The target was octanoyltransferase LipM.

Target sequence: MSVRATQDLSTGIRKQDGCDERGEMSSKGRLLRMGAANGSTNMGIDEALATRRPEGAILRFYAWEAPTLSIGYAQRSRDINLAACRTSMVRVVRRPTGGRAVLHRQDLTYSLILPLRPPWTTISITESYRLINRCLRRGLEMLGLEVHLARRLRQAERPLSLFCFPAISAHDLLIGGKKVIGSAQRRFPASLLQQGSIVLEFDPTGILDLLCSGERAMAVDALKTVGSLRDALGRLPGRQDVETVIREGFAAEMGIEFIEDALKPEELALSMELAATRYSSEDWTFRR

Starting minibinder sequence: MDFFEALKDPKKRKELLEKAIKGVEEAAKELGLSTTEVLILLKEKVDEVAEGLTPDQQHLLYDFMFDVVDAFSDMAYRYMLFTVGVF

In silico complex, binder last:
């Protein structure tokens, strides 16, 4: 029964071992609430945080100063209609994480950096992905929403041919069967980085024009399954309210208390270097 | 030579890619499966192996896997892109 001490500690108004000693550095993380920046800066900051050997978890919220199509690490450049992006004033950036293209306009973007040391040293990427998404779900539930993690399709539930792909990935966060958070993850030597988009409101206008060939064809079905917090709540939620409940979701599910903080000078310096030399370069953006 | 060191050499990488493509075709024939089905099994094995690799090795392996998949068809590539939710 002492295994249930976590629940006793969650009622931990009592003066056991002091919150400071028990969880001071191992259960505390940094909350970085940041504003809009360009895509190369946003990606540079996330990689800088992931590679600077963080002492604890980092939860970052940010936005984009202009409409931006972020594309996944392995995604082919030829599937992106670069001319249409230029004409539509949509910037393009390649993420360090995988997955498919995401148009950032009416979303709240998050990143979570989790250090790969105790208690997380042996956690698999798949297990950490599921755990983080449970934290996101718990946070959104505090808004009164009924949120589900998408399950992995069994063989019998797959399309009869591989020409019909599912629009929703395993562990995507769904409300009423529609995706409201999509995420991707990457491991670095000292940490993992999960990046995701929380859809505050969704306007699909013009998105298909930014894609070419088979990616466009796949996106037709995917766009039908995109939801938004605005539609689910019947109102556009305040950005800070969403950030607050997500922060609390991590406290409830992972026991991590995120404390407001800012970029350290060395993190800023590395982020600027990464933005200038990698994330703004054509060699990186069009690597595939 | 170490497999991961070979992936860093453009000539060796091309040789490995040609060998892997042939291997997928041969496995499909031996197993009575389509090449797409073999590629799905390959992805599952890559995921298992990747758990024991360094992050740099993981990136090299997954990049190589996508090169192999892309050589077969747009549909195989897109299927793998949908099923690789973590990288």
């Amino acid at each position: 029964m002492s295994v249930r001490a976590t629940q006793d500690l969650s009622t931990g108004i009592r003066k056991q071992d002091g919150c400071d000693e028990r969880g001071e550095m191992s259960s505390k993380g940094r909350l970085l609430r940041m504003g809009a920046a360009n895509g190369s800066t946003n990606m540079g900051i996330d990689e800088a945080l992931a590679t600077r050997r963080p002492e604890g978890a980092i939860l970052r919220f940010y936005a984009w100063e202009a409409p931006t199509l972020s594309i996944g690490y392995a995604q082919r450049s030829r599937d992106i209609n670069l001319a249409a992006c230029r004409t539509s004033m949509v910037r393009v950036v390649r993420r360090p994480t995988g997955g498919r293209a995401v148009l950032h306009r009416q979303d709240l973007t998050y990143s979570l950096i989790l250090p790969l040391r105790p208690p997380w040293t042996t956690i698999s990427i798949t297990e950490s992905y599921r755990l983080i998404n449970r934290c996101l779900r718990r946070g959104l539930e505090m808004l009164g929403l009924e949120v589900h993690l998408a399950r992995r399709l069994r063989q019998a539930e797959r399309p009869l041919s591989l020409f019909c792909f599912p629009a929703i990935s395993a562990h995507d966060l769904l409300i009423g069967g529609k995706k409201v958070i999509g995420s991707a993850q990457r491991r670095f030597p000292a940490s993992l980085l999960q990046q995701g988009s929380i859809v505050l409101e969704f306007d699909p206008t013009g998105i298909l024009d930014l894609l070419c060939s088979g990616e466009r064809a796949m996106a037709v079905d995917a766009l039908k399954t995109v939801g938004s917090l605005r539609d689910a709540l019947g109102r556009l939620p305040g950005r800070q309210d969403v950030e607050t409940v997500i922060r609390e979701g991590f406290a409830a599910e992972m026991g991590i208390e995120f404390i407001e903080d800012a970029l350290k000078p060395e993190e800023l310096a590395l982020s600027m270097e990464l933005a200038a030399t990698r994330y703004s370069s054509e060699d990186w953006t069009f690597r595939r | 030579m170490d497999f991961f060191e070979a992936l860093k050499d453009p000539k060796k990488r091309k040789e490995l890619l040609e060998k892997a493509i042939k291997g997928v075709e041969e496995a499909a024939k031996e197993l009575g499966l389509s090449t797409t089905e073999v590629l799905i099994l390959l992805k599952e094995k890559v995921d298992e192996v990747a758990e024991g690799l360094t992050p740099d090795q993981q990136h090299l392996l997954y990049d190589f896997m996508f090169d192999v998949v892309d050589a077969f068809s747009d549909m195989a590539y897109r299927y793998m892109l949908f099923t690789v939710g973590v990288f």

All structures and binding outcomes described here were predicted computationally rather than measured.

## Mutant 1

D74G+Y79L ranked far below its parent, the starting design. Binder D74 had formed a salt bridge with target R76, while binder Y79 had hydrogen-bonded to target R158 and rested against F165. Glycine removed the charge and may have loosened helix 5, and leucine lacked the ring and hydroxyl. The mutant could not be placed reliably, leaving its contacts unknown.

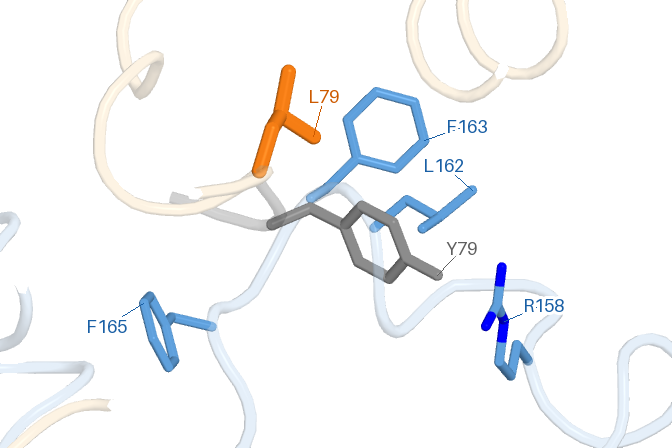
Y79L, with the old side chain gray, the new one orange, and target R158, L162, F163 and F165 blue. Throughout, dashed lines are the polar contacts of just the one model drawn; only those that persist from model to model count as bonds in the text.

## Mutant 2

E51Y+D67W+Y77I was predicted to impair binding severely. In the parent, binder D67 paired with target R288, binder Y77 lay against target R76 and hydrogen-bonded to its backbone, and binder E51 made only marginal contact. No dependable pose emerged, but losing the D67 charge and the Y77 hydroxyl plausibly contributed.

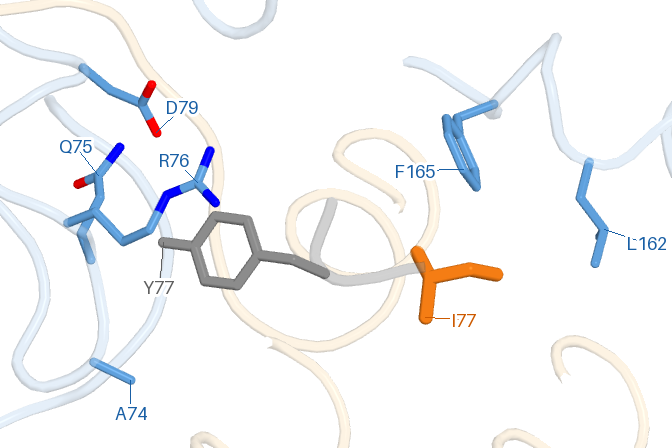
Y77I overlaid on the parent's pose, near target A74, Q75 and R76.

## Mutant 3

With P55Y+D63S+D70W, the modelled interaction became much weaker. On binder helix 4, P55 had nestled against target R187 and F188, binder D63 had paired with target R287 and R288, and binder D70 with target R76 and R78. Removing acids and adding bulky rings probably suited this arginine-rich surface poorly, although the new arrangement was uncertain.

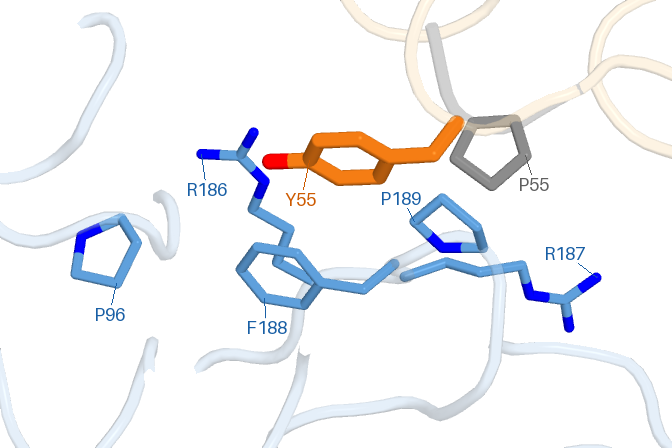
P55Y overlaid on the parent's pose, near target R187, F188 and P189.

## Mutant 4

E51D+F66Y+Y77M ranked lower, and the starting design remained the parent. Binder F66, which touched target A74, acquired a hydroxyl, and the peripheral binder E51 was shortened. Methionine could not reproduce the hydrogen bond from binder Y77 to the target R76 backbone. Without a reliable pose, the cause remained unresolved.

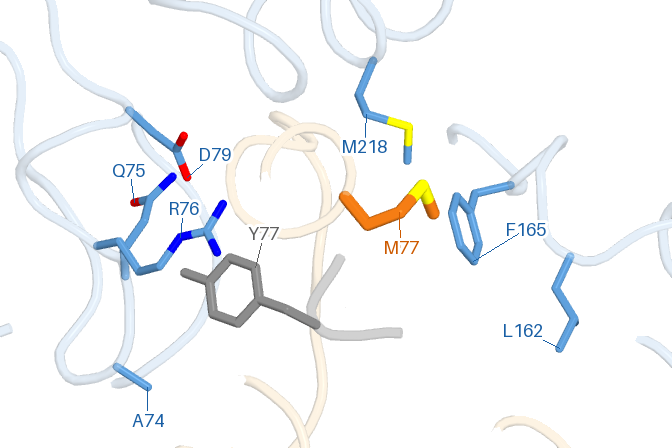
Y77M overlaid on the parent's pose, near target R76, D79 and F165.

## Mutant 5

M75D+R78N was predicted to improve binding and became the parent. Binder R78 had formed salt bridges with target D79 and E215 but also sat near the positive target R76. Asparagine gave up those bridges, stayed against target M218 and made a backbone hydrogen bond to target R100. Binder D75 kept contact with target F163 but not F165. Elsewhere, binder D63 and Y77 gained hydrogen bonds to target R288, while other hydrogen bonds were lost. A more negative helix may have suited this basic surface, though neither mutation was tested alone.

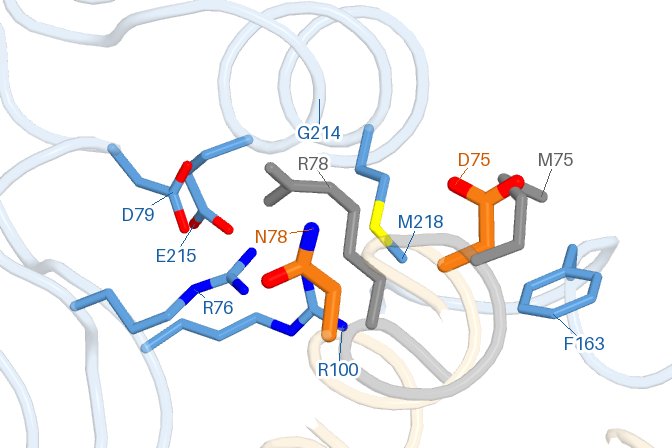
R78N and M75D, with target R76, R100, F163, E215 and M218.

## Mutant 6

E51D+D63Q+G85T ranked much lower than the new parent. Neutral glutamine could not retain the salt bridges from binder D63 to target R287 and R288, a likely cost. Binder E51 had touched target S124, and binder G85 had only grazed target I125 and Q185. The prediction did not settle where the replacements sat.

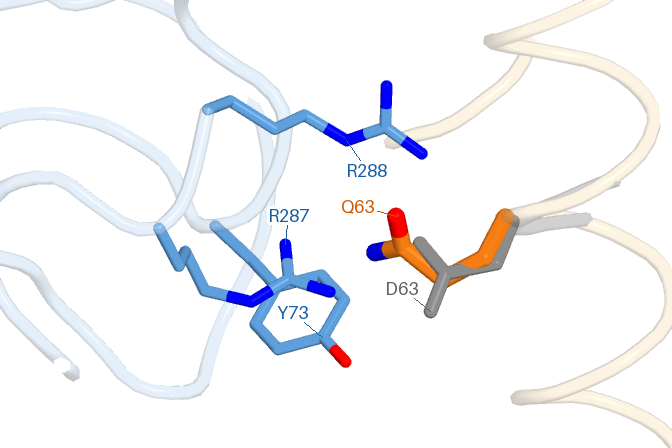
D63Q overlaid on the parent's pose, beside target Y73, R287 and R288.

## Mutant 7

G85R strengthened the modelled interaction and was carried forward. Where glycine in the binder's terminal loop had scarcely met the target, arginine lay against target Y129, formed a salt bridge with D172 and hydrogen-bonded to the S183 backbone. Its main chain also paired with that of target Q185. These gains apparently outweighed the nearby positive charge of target K179.

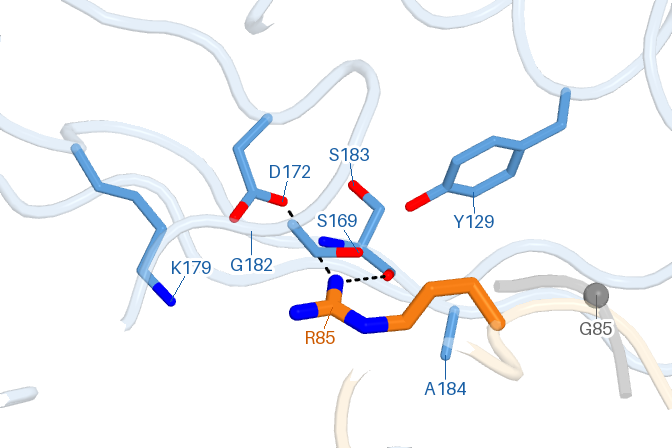
G85R, with target Y129, D172, K179 and S183.

## Mutant 8

L81T was predicted to be very harmful. Binder L81 had fitted against target A74, Q75, G99 and R100. Threonine is shorter, more polar and less favorable in a helix, so it probably filled this site poorly. No trustworthy pose was obtained, but the single substitution tied the loss to this position.

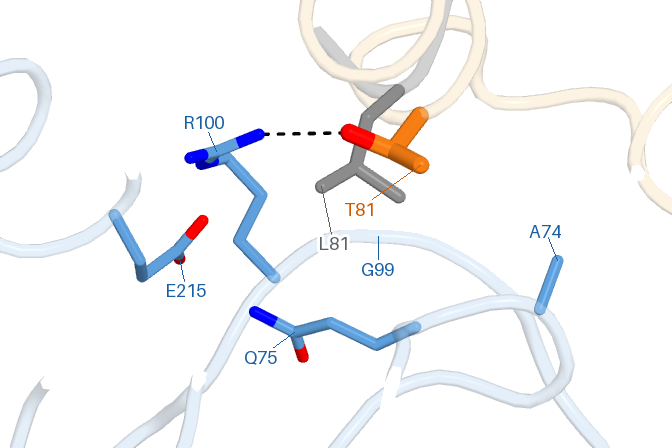
L81T, with target A74, Q75, G99 and R100.

## Mutant 9

Y77Q+N78R+F87Q fell far below the parent in rank. It removed the aromatic rings of binder Y77, which leaned on target R76, and binder F87, which contacted target Y73, A74 and R186. It also restored the binder arginine that had earlier sat near target R76. Lost packing and renewed repulsion were both possible, but the binding mode was undetermined.

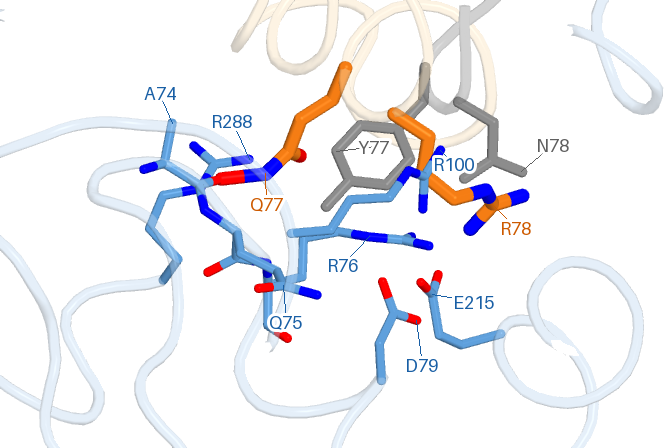
N78R and Y77Q, with target R76, D79, R100 and E215.

## Mutant 10

E37L+D63F+D70N greatly weakened the modelled interaction. Binder L37 lost the glutamate's salt bridge to target R158, and binder N70 only brushed target R76, the aspartate's former partner. Binder F63 still lay against target Y73, R287 and R288, but without charge pairing, and binder H59 lost its hydrogen bond to target R186. Packing seemed a poor substitute for complementary charge.

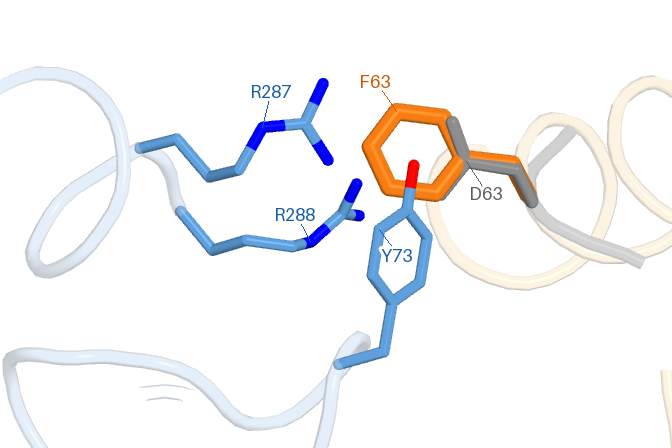
D63F, with target Y73, R287 and R288.

## Mutant 11

For Y77A+N78F+R85M, predicted binding was strongly impaired. Alanine removed the binder ring beside target R76, and phenylalanine added bulk where binder N78 had met target M218. Methionine could supply neither the salt bridge from binder R85 to target D172 nor its side-chain hydrogen bond to target S183. Any of these could have mattered, and the mutant had no well-defined placement.

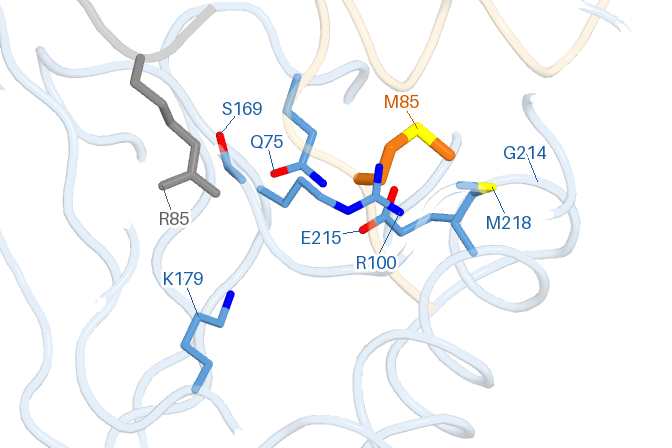
R85M overlaid on the parent's pose, with target R100, S169 and K179.

## Mutant 12

E44S+D75W+T83Q ranked far lower. Binder D75 had rested on target F163, whereas binder E44 hardly reached target Q155 and binder T83 had no consistent partner. These sparse contacts did not explain so large a loss, and no reliable mutant pose was available to clarify it.

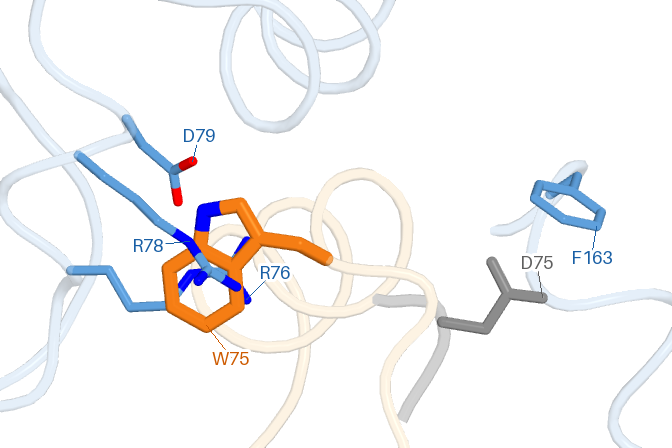
D75W overlaid on the parent's pose, near target R76, R78, D79 and F163.

## Mutant 13

E37Q+F82M+F87M was predicted to be helpful, and all three mutations were carried forward. Binder Q37 exchanged a salt bridge with target R158 for contact with L160. Binder M82 lay against target R100 and A167 and made a backbone hydrogen bond to S169. Binder M87 kept contact with target Y73 and A74 and main-chain pairing with Q185, gaining G98 but losing R186 and R187. Binder Y77 shifted its hydrogen bonding from target R76 to A74 and R288. Flexible methionines may have fitted better than rigid rings, but individual contributions were not separable.

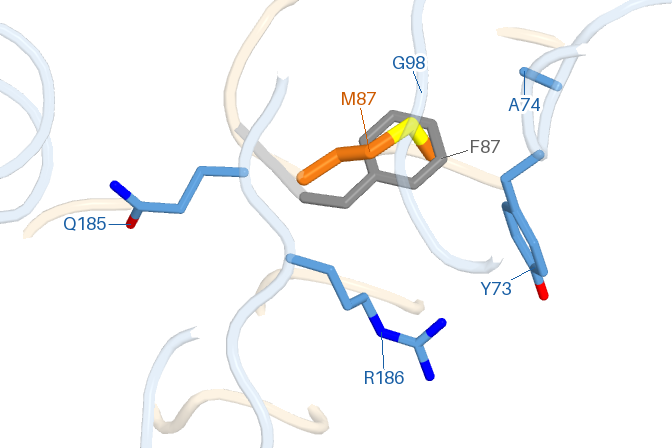
F87M, with target Y73, A74, G98, Q185 and R186.

## Mutant 14

D47P made the modelled interaction much weaker. Binder D47 had only skimmed target R152, and proline made no stable contact, so little was lost directly. However, proline lacks the amide hydrogen a helix needs and probably distorted binder helix 3. Consistent with this, Q37 and E51 on that helix lost, respectively, contact with target L160 and hydrogen bonds to target T126.

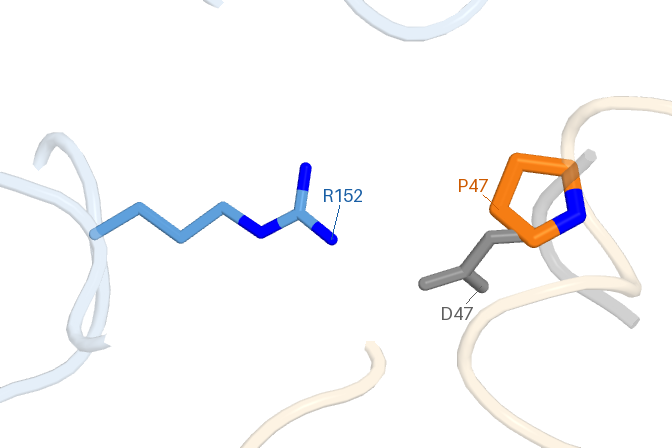
D47P, with target R152.

## Mutant 15

F66L+Y79F+R85H ranked far beneath the parent. Binder L66 barely reached target A74, and binder F79 met target L162 instead of F165 and P166. Binder H85 touched target A184 and kept main-chain pairing with Q185, but lost the arginine's contacts with target Y129, D172 and S183. Given the effect of G85R alone, that loss probably contributed.

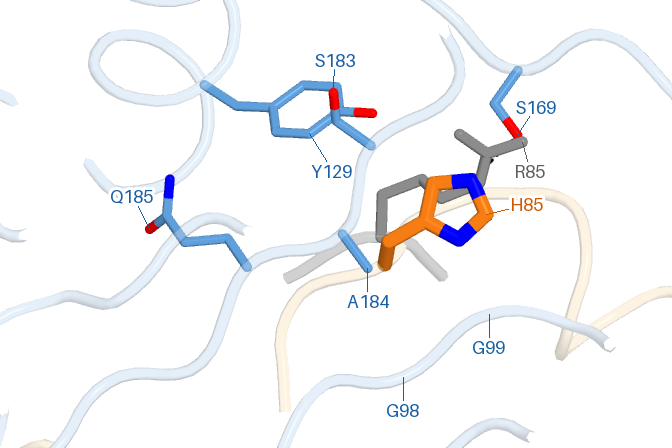
R85H, with target Y129, S183, A184 and Q185.

## Final design and predicted preferences

Mutant 13 was the best overall and ranked far above the starting design, carrying E37Q+M75D+R78N+F82M+G85R+F87M.

Final sequence: MDFFEALKDPKKRKELLEKAIKGVEEAAKELGLSTTQVLILLKEKVDEVAEGLTPDQQHLLYDFMFDVVDAFSDDAYNYMLMTVRVM

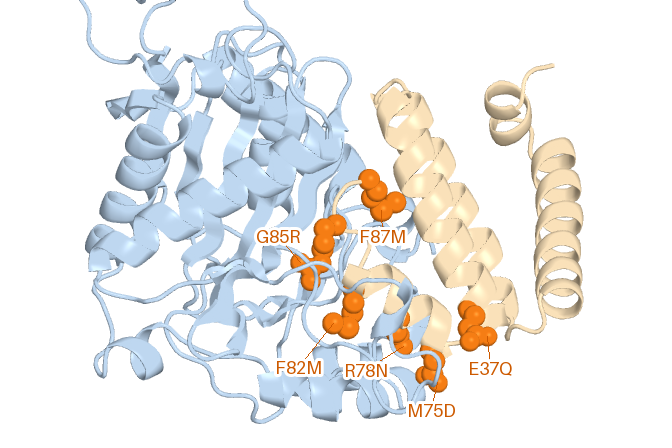
The final complex, with the target pale blue, the binder pale orange and side chains that differ from the start as orange spheres.

The predictions favored an acidic face on binder helices 4 and 5, with D63 and D67 facing target R287 or R288, and binder D70 and D74 facing target R76 and R78. Every mutant that replaced one of these acids ranked far lower, although each carried other mutations too.

The clearest side-chain preferences, each supported by a single substitution, were leucine at binder position 81, against target A74, Q75 and R100, and arginine at binder position 85, reaching target D172. Combined mutations suggested that the binder was also best served by tyrosine at 77, aspartate at 75 with neutral asparagine at 78, and flexible hydrophobic residues at 82 and 87. In the final model, the binder's terminal loop paired its backbone with target Q185.

The predictions argued against neutralizing the binder's acidic face or replacing it with aromatic bulk, putting a small polar residue at 81, removing the long positive side chain at 85, or introducing proline within helix 3, even at a position that hardly touched the target.